# Reading a minibinder's interface with RimM

A proline in a Gly-Pro-Ala loop is the landmark of this site on ribosome maturation factor RimM, where hydrophobic side chains mix with charged ones. The binder is a helical miniprotein of 69 residues.

Target: MTDDVRWIAVGWITRAHGVKGEVAVALLTQVPERFDAGSTLFLGESEHRSVTIKTSRPHHNRVLISFDDVKDRNAAELLRGQYLFVSADDAPELGENEFWPHQLLGCAVTYEDGRTVGEVVEVVEGPANDLWIARGPDGEGEVLIPALKDVVVSVDVVGRKVVIRDIPGLTSP

Starting binder: SRRELRDFLRFIFEYEPETGEFISFEDAMREVEDPERRERIKRMFREHPELLLQLFPEEEREEIIEYLQ

In silico complex, binder last:
Amino acid sequence: MTDDVRWIAVGWITRAHGVKGEVAVALLTQVPERFDAGSTLFLGESEHRSVTIKTSRPHHNRVLISFDDVKDRNAAELLRGQYLFVSADDAPELGENEFWPHQLLGCAVTYEDGRTVGEVVEVVEGPANDLWIARGPDGEGEVLIPALKDVVVSVDVVGRKVVIRDIPGLTSP
Amino acid sequence: SRRELRDFLRFIFEYEPETGEFISFEDAMREVEDPERRERIKRMFREHPELLLQLFPEEEREEIIEYLQ
């Protein structure tokens, strides 16, 4: 049954796109063919509900897909933030040490000297590079993190920890 | 003003009235009605151009630099 299946996340639905039920999906796989029209994927971290891709097209650093059963923007908005999975049998190239998307969101963020910044709450799709947003304790002081080598020092997805540079006026006061 | 920069960048990156295209930097700045807010955003780009410009495609960067002067 699905309880014994090892699920591998291959996409993360970042937002609804347009008015015809498309969603923008961040690819979490090196096999983009997983998102070809006609493909069957599994939606939701708990449900793993089978969904079939109706259309698929590239869009900047995302893929835009629609599903057979999602026909307008209102329905697509309900999918925001959800993950798309395959079973481990269908994703052998990802291996057992592939990183799960939930390990990226919710990662603790610190500066190089150990001071706490907060945790990653959002990844905003950018046309060239993404922008990560971290929120401090008690919702205080959101921090903008351009996902660049000059800003992001390290990402430990196993430990769920991100270290960034203290850049006055940008990542700090 | 980091909040203002975040809101501005989010507006550009998530702009999709119908087709899902990104709005240009100049067009997005035109939508910022308050001249003082526009100057605060421009100042942040001037303080960290080597980082913030990398959020945009290379073909757009020259126009952004000209706008920031």
């Amino acid at each position: 049954m699905t309880d014994d299946v090892r699920w591998i996340a291959v996409g993360w639905i970042t937002r609804a796109h347009g008015v015809k039920g498309e969603v923008a999906v961040a690819l979490l796989t090196q096999v983009p063919e997983r998102f070809d029209a006609g493909s069957t994927l599994f939606l939701g971290e708990s449900e793993h509900r089978s969904v079939t891709i109706k259309t698929s097209r590239p869009h900047h650093n995302r893929v835009l897909i629609s599903f057979d059963d999602v026909k307008d923007r209102n329905a697509a908005e309900l999918l925001r933030g959800q993950y798309l999975f395959v079973s481990a049998d269908d994703a052998p190239e990802l291996g057992e040490n592939e990183f799960w998307p939930h390990q990226l969101l919710g990662c603790a963020v610190t500066y190089e000297d150990g001071r706490t910044v907060g945790e990653v709450v959002e990844v905003v799709e950018g046309p060239a590079n993404d922008l990560w947003i971290a929120r401090g304790p008690d919702g205080e002081g959101e921090v903008l993190i351009p996902a660049l080598k000059d800003v992001v020092v390290s990402v430990d997805v196993v430990g769920r920890k991100v270290v960034i540079r203290d850049i006055p006026g940008l990542t700090s006061p | 003003s980091r909040r203002e920069l975040r809101d501005f960048l989010r507006f550009i990156f998530e702009y999709e009235p119908e087709t899902g295209e990104f709005i240009s930097f100049e067009d997005a700045m035109r939508e910022v009605e308050d001249p003082e807010r526009r100057e605060r955003i421009k100042r942040m780009f001037r303080e960290h151009p080597e980082l913030l410009l990398q959020l945009f495609p290379e073909e757009e960067r020259e126009e952004i630099i000209e706008y920031l002067q």

All structures and binding outcomes here are computed, not measured. Each variant mutates the baseline, meaning the best binder so far.

## Helix 3 and its surroundings

Q: Binder Leu51 rests against target Leu148, Val151, Ile167 and Leu170. Does Leu51Tyr improve recognition of the target?

A: Yes, predicted recognition improves, and Tyr51 enters the baseline. It touches the same residues, so its larger ring may simply cover this hydrophobic patch better.

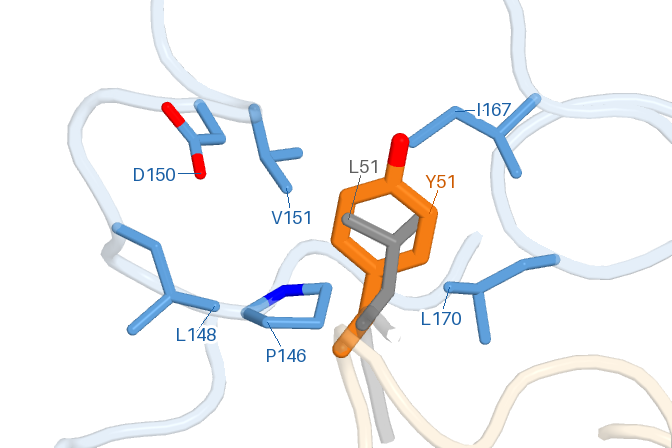
Leu51Tyr, with the old side chain gray, the new one orange, and target residues including Leu148, Val151, Ile167 and Leu170 blue. Only one of the repeated predictions is pictured each time, with dashes for its possible hydrogen bonds; some don't hold up in repeat predictions, and the text doesn't count them.

Q: Binder Tyr15 and Pro49 have no lasting target contact. After Tyr15His and Pro49Arg, does binding go down?

A: No, predicted binding goes up, and both mutations are kept. Neither new residue engages the target. Binder Arg2 gains target Gly169, but the contacts offer no clear explanation.

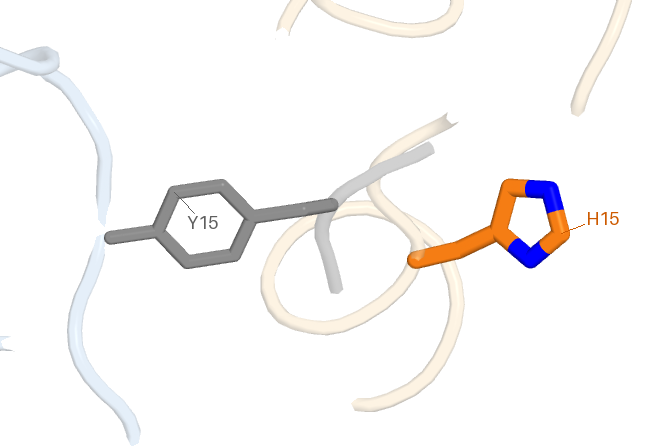
Tyr15His, with the old binder overlaid on the new pose and no target residue near enough to draw.

Q: Binder Arg2 touches target Glu142, Leu144, Gly169 and Leu170, Arg3 grazes target Glu142, Glu16 pairs with target Arg15 and His17, and Tyr51 covers the patch. How do Arg2Leu, Arg3Lys, Glu16Tyr and Tyr51Ile change binding?

A: They erode predicted binding and are dropped. Leu2 retains only target Leu170, Lys3 is free, Tyr16 moves to target His59 and His60, and Ile51 loses target Leu148. No single mutation can be blamed.

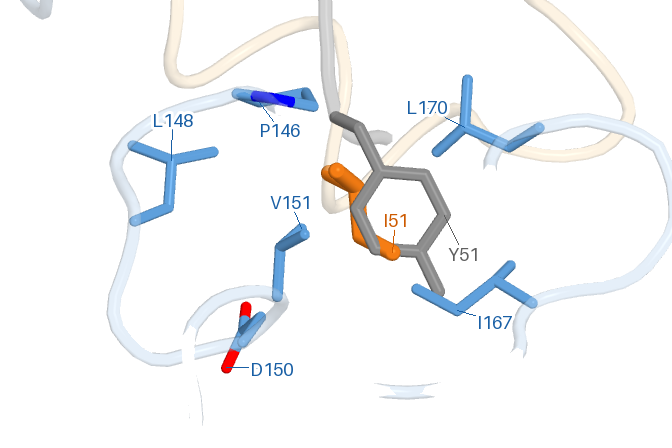
Tyr51Ile beside target Leu148, Val151, Ile167 and Leu170.

Q: Does Tyr51Lys alone, replacing the ring on the hydrophobic patch, improve recognition?

A: No, predicted recognition worsens greatly, so Tyr51 stays. The binder shifts, and Lys51 hydrogen-bonds to the backbone of target Leu144 and Ser172, leaving most of the patch. Its charge probably suits that nonpolar surface poorly.

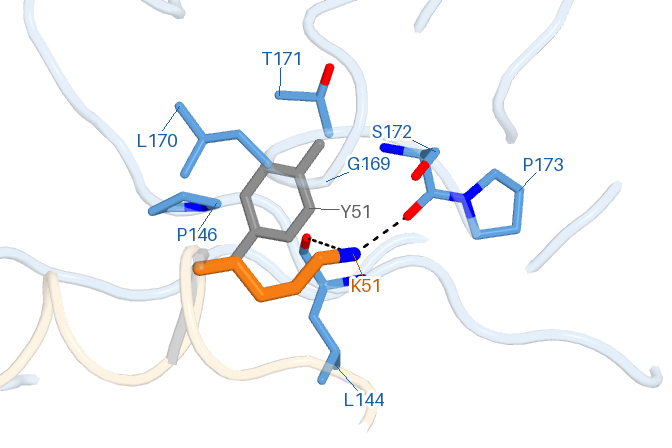
Tyr51Lys near target Leu144, Pro146, Leu170 and Ser172, with the old binder overlaid on the new pose.

Q: Binder Gln54 touches target Asn129 and Leu148, while Arg3, Glu16 and Tyr51 sit as before. Does binding fall after Arg3Lys, Glu16Tyr, Tyr51Leu and Gln54Glu?

A: Yes, it is predicted to fall, and the baseline stands. Glu54 keeps both contacts, Lys3 and Tyr16 have no steady partner, and Leu51 misses target Leu170. Losing the ring and Glu16's salt bridge may both contribute.

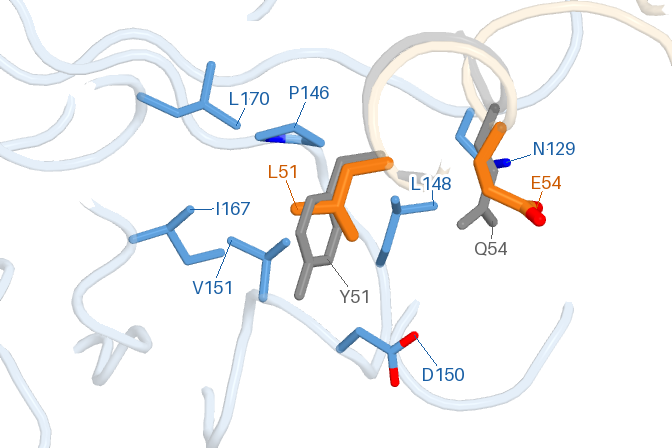
Tyr51Leu and Gln54Glu with target Asn129, Leu148, Val151 and Ile167.

Q: Binder Glu47 has no regular target partner. What does Glu47Arg do to binding?

A: It leaves predicted binding about as is and is not adopted. Arg47 hydrogen-bonds to the backbone of target Pro168, while binder Phe22 loses target His60. The new bond may be too exposed to add much.

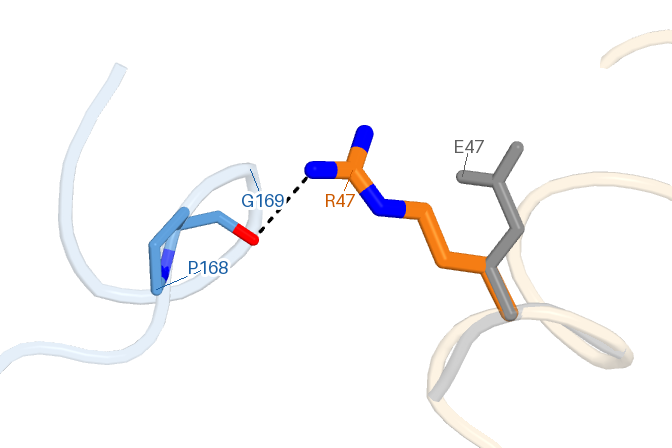
Glu47Arg beside target Pro168 and Gly169.

## The target's proline loop and nearby strands

Q: Binder Leu5 leans on target Leu144, and Leu55 meets target Ala128, Asn129 and Pro146. Do Leu5Tyr and Leu55Ser improve recognition?

A: No, modelled recognition worsens sharply, and both leucines stay. In a shifted pose, Tyr5 only brushes target Leu170 and Ser55 hydrogen-bonds to target Asn129. Lost hydrophobic packing at either position could be responsible.

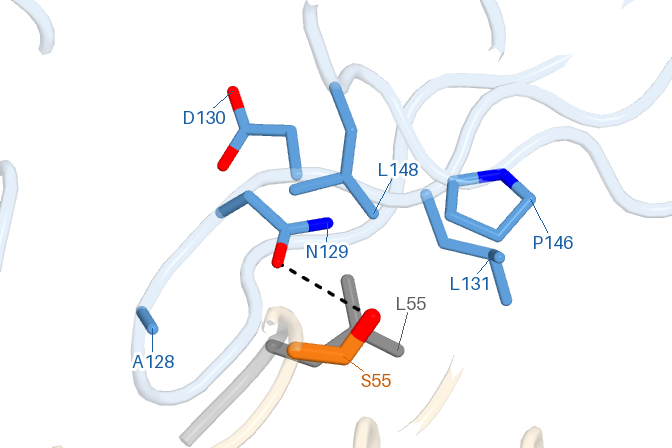
Leu55Ser among target Ala128, Asn129, Leu131 and Pro146.

Q: Binder Phe13, on helix 1, lies along target Val124 through Pro127. Does binding go down after Phe13His?

A: Yes, predicted binding goes down, so Phe13 remains. Histidine keeps those contacts and adds a hydrogen bond to the backbone of target Glu125, which perhaps fails to repay the cost of burying a more polar ring.

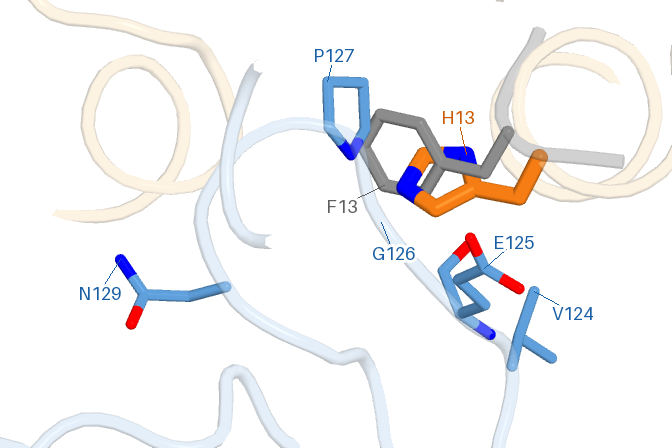
Phe13His along target Val124 through Pro127, with the old binder overlaid on the new pose.

Q: How does Leu5Gly, removing the helix 1 side chain that meets target Leu144, change binding?

A: It severely erodes predicted binding and is discarded. Gly5 has no steady contact, the pose moves, and binder Arg2 loses its hold on target Glu142, Leu144 and Leu170. Leucine probably anchors this end, and glycine may also loosen the helix.

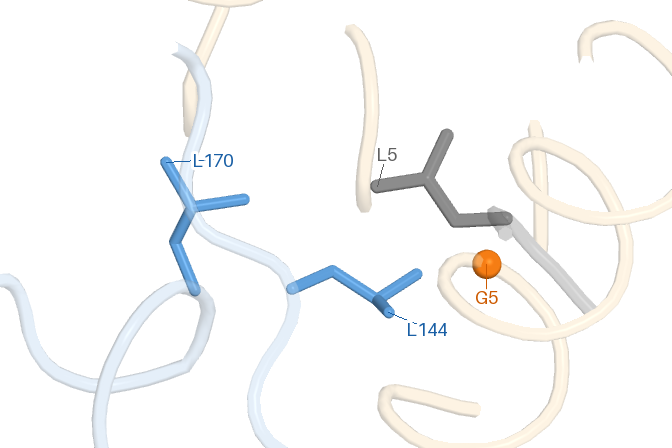
Leu5Gly near target Leu144 and Leu170.

Q: Binder Arg3 only grazes target Glu142. Does Arg3His improve recognition?

A: No, computed recognition is essentially unaffected, and Arg3 stays. Histidine grazes the same residue, suggesting that this position contributes little in this baseline.

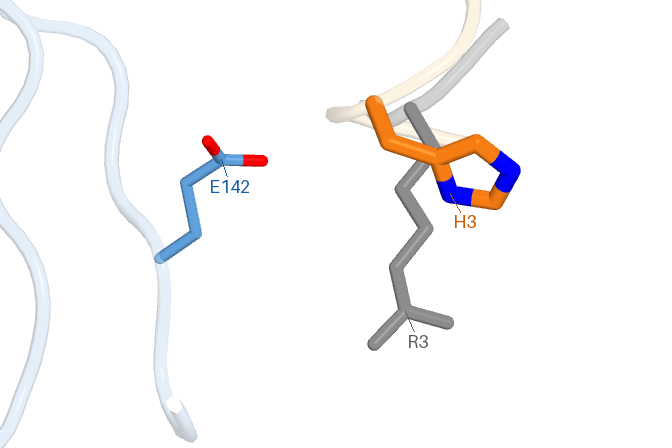
Arg3His beside target Glu142.

## Across helices 1 and 3

Q: Binder Glu16 pairs with target Arg15 and His17, and His48 rests on target Gly169 and Leu170. Does binding drop after Glu16His and His48Trp?

A: No, predicted binding stays roughly level, and neither is kept. His16 disengages, while Trp48 spreads across target Ile167 through Leu170. The effects may cancel, or both may be small.

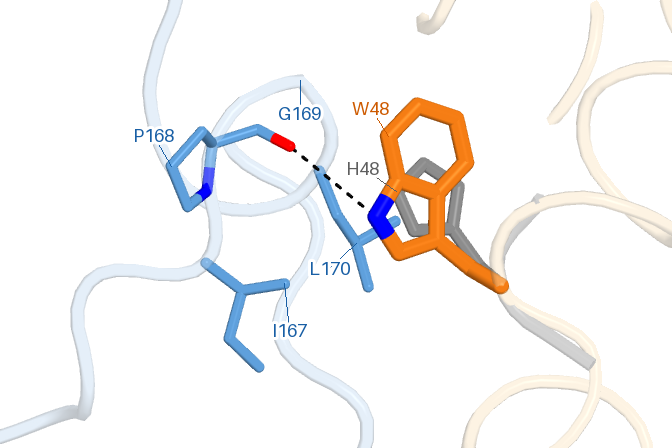
His48Trp against target Ile167, Pro168, Gly169 and Leu170.

Q: Binder Phe13 and Leu55 touch the proline loop, Glu16 pairs with target Arg15, and Tyr51 covers the patch. How do Phe13Leu, Glu16Asp, Tyr51Asn and Leu55Tyr change binding?

A: They erode predicted binding heavily, and the baseline holds. The binder cannot be placed reliably, so its contacts are unknown. Altering several packing residues at once is a plausible cause.

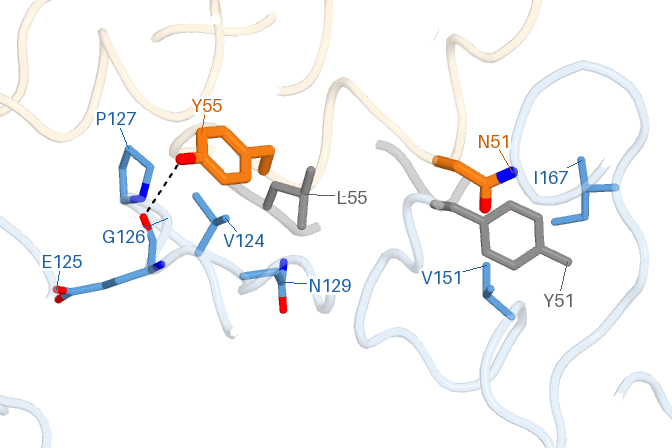
Leu55Tyr and Tyr51Asn with target Pro127, Asn129, Val151 and Ile167.

Q: Binder Arg2 touches target Glu142, Leu144, Gly169 and Leu170, His48 shares the last two, and Pro17 and Glu47 lack steady partners. Do Arg2Gln, Pro17Ala, Glu47Arg and His48Gly improve recognition?

A: Yes, predicted recognition improves, and all four join the baseline. Gln2 lies against target Glu142 and Leu144, Ala17 reaches target Arg15, and Arg47 meets target Gly169, whose loop Gly48 merely skims. Binder Arg3 also engages target Gly139 and Glu142. Removing proline may relax helix 1, but the credit cannot be divided.

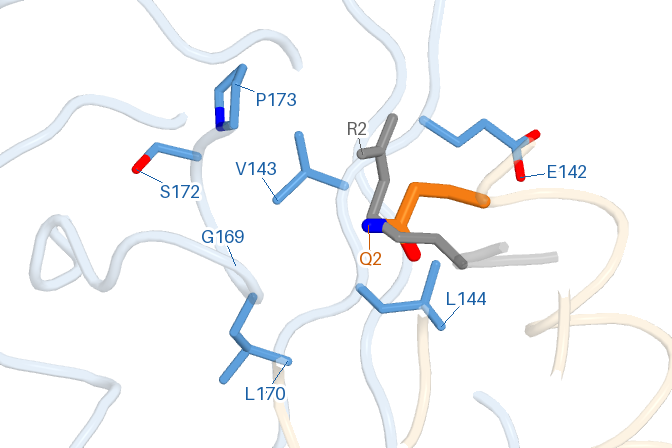
Arg2Gln near target Glu142, Leu144, Gly169 and Leu170.

Q: Binder Arg6 lies on target Ile133 and Leu144 and salt-bridges target Glu142, while Leu55 meets target Ala128, Asn129, Leu131 and Pro146. Does binding go down after Arg6Tyr and Leu55Trp?

A: Yes, predicted binding falls steeply, and neither is retained. No dependable pose emerges to explain it, though tyrosine cannot form the salt bridge and tryptophan may be too bulky.

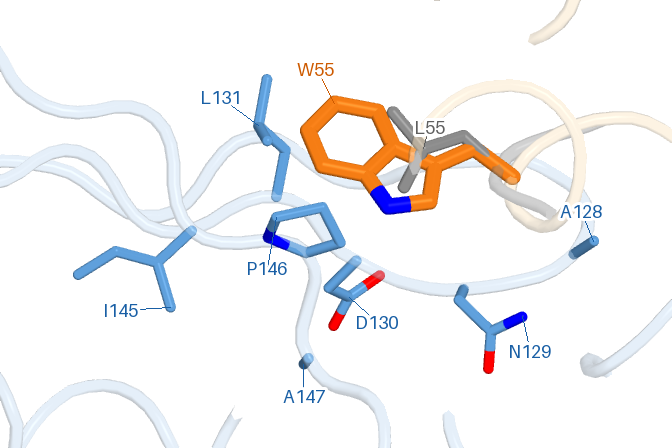
Leu55Trp overlaid on the earlier pose, near target Ala128, Asn129, Leu131 and Pro146.

Q: Binder Arg10 salt-bridges target Glu122 and touches target Val124, and Phe13 covers target Gly126 and Pro127. How do Arg10Ala and Phe13His change binding?

A: They greatly erode predicted binding and are dropped. Ala10 loses contact, His13 moves to target Glu125, and binder Arg3 loses its recent gains. Phe13His alone cost less, which hints that Arg10 matters, although that was on an earlier baseline.

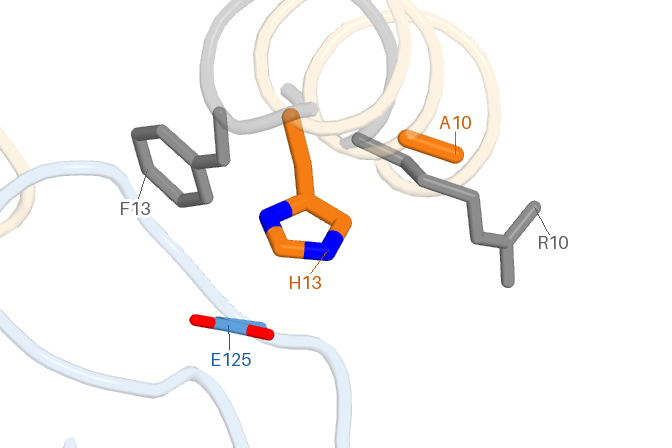
Arg10Ala and Phe13His with target Glu125, the old binder overlaid on the new pose.

## The whole interface

The best design carries Arg2Gln, Tyr15His, Pro17Ala, Glu47Arg, His48Gly, Pro49Arg and Leu51Tyr. It has a confidently modelled interface and is predicted to bind far better than the starting binder.

Final binder: SQRELRDFLRFIFEHEAETGEFISFEDAMREVEDPERRERIKRMFRRGREYLLQLFPEEEREEIIEYLQ

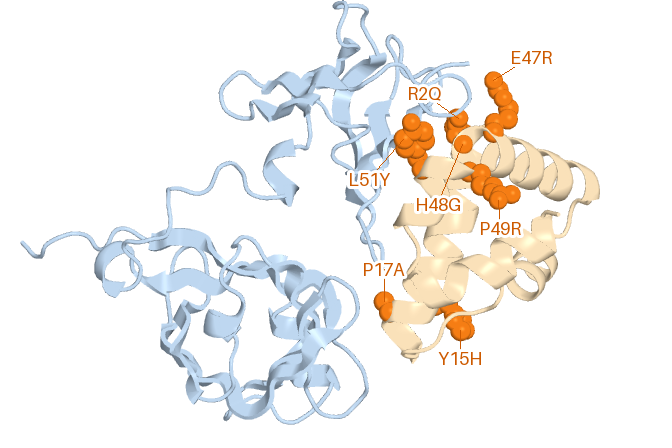
The final complex, with the target pale blue, the binder pale orange and side chains that differ from the start as orange spheres.

The predictions favor a binder built around hydrophobic packing. Single mutations support tyrosine at 51 on target Leu148, Val151, Ile167 and Leu170, leucine at 5 on target Leu144, and phenylalanine at 13 on target Gly126 and Pro127. Combined mutations suggest, less firmly, keeping leucine at 55 by target Pro146 and arginines at 6 and 10 opposite target Glu142 and Glu122.

Binder positions 3, 16, 47 and 48 appear more tolerant. The predictions argue against lysine at 51, glycine at 5 and histidine at 13, and against giving up a nonpolar side chain in the core just to gain a hydrogen bond.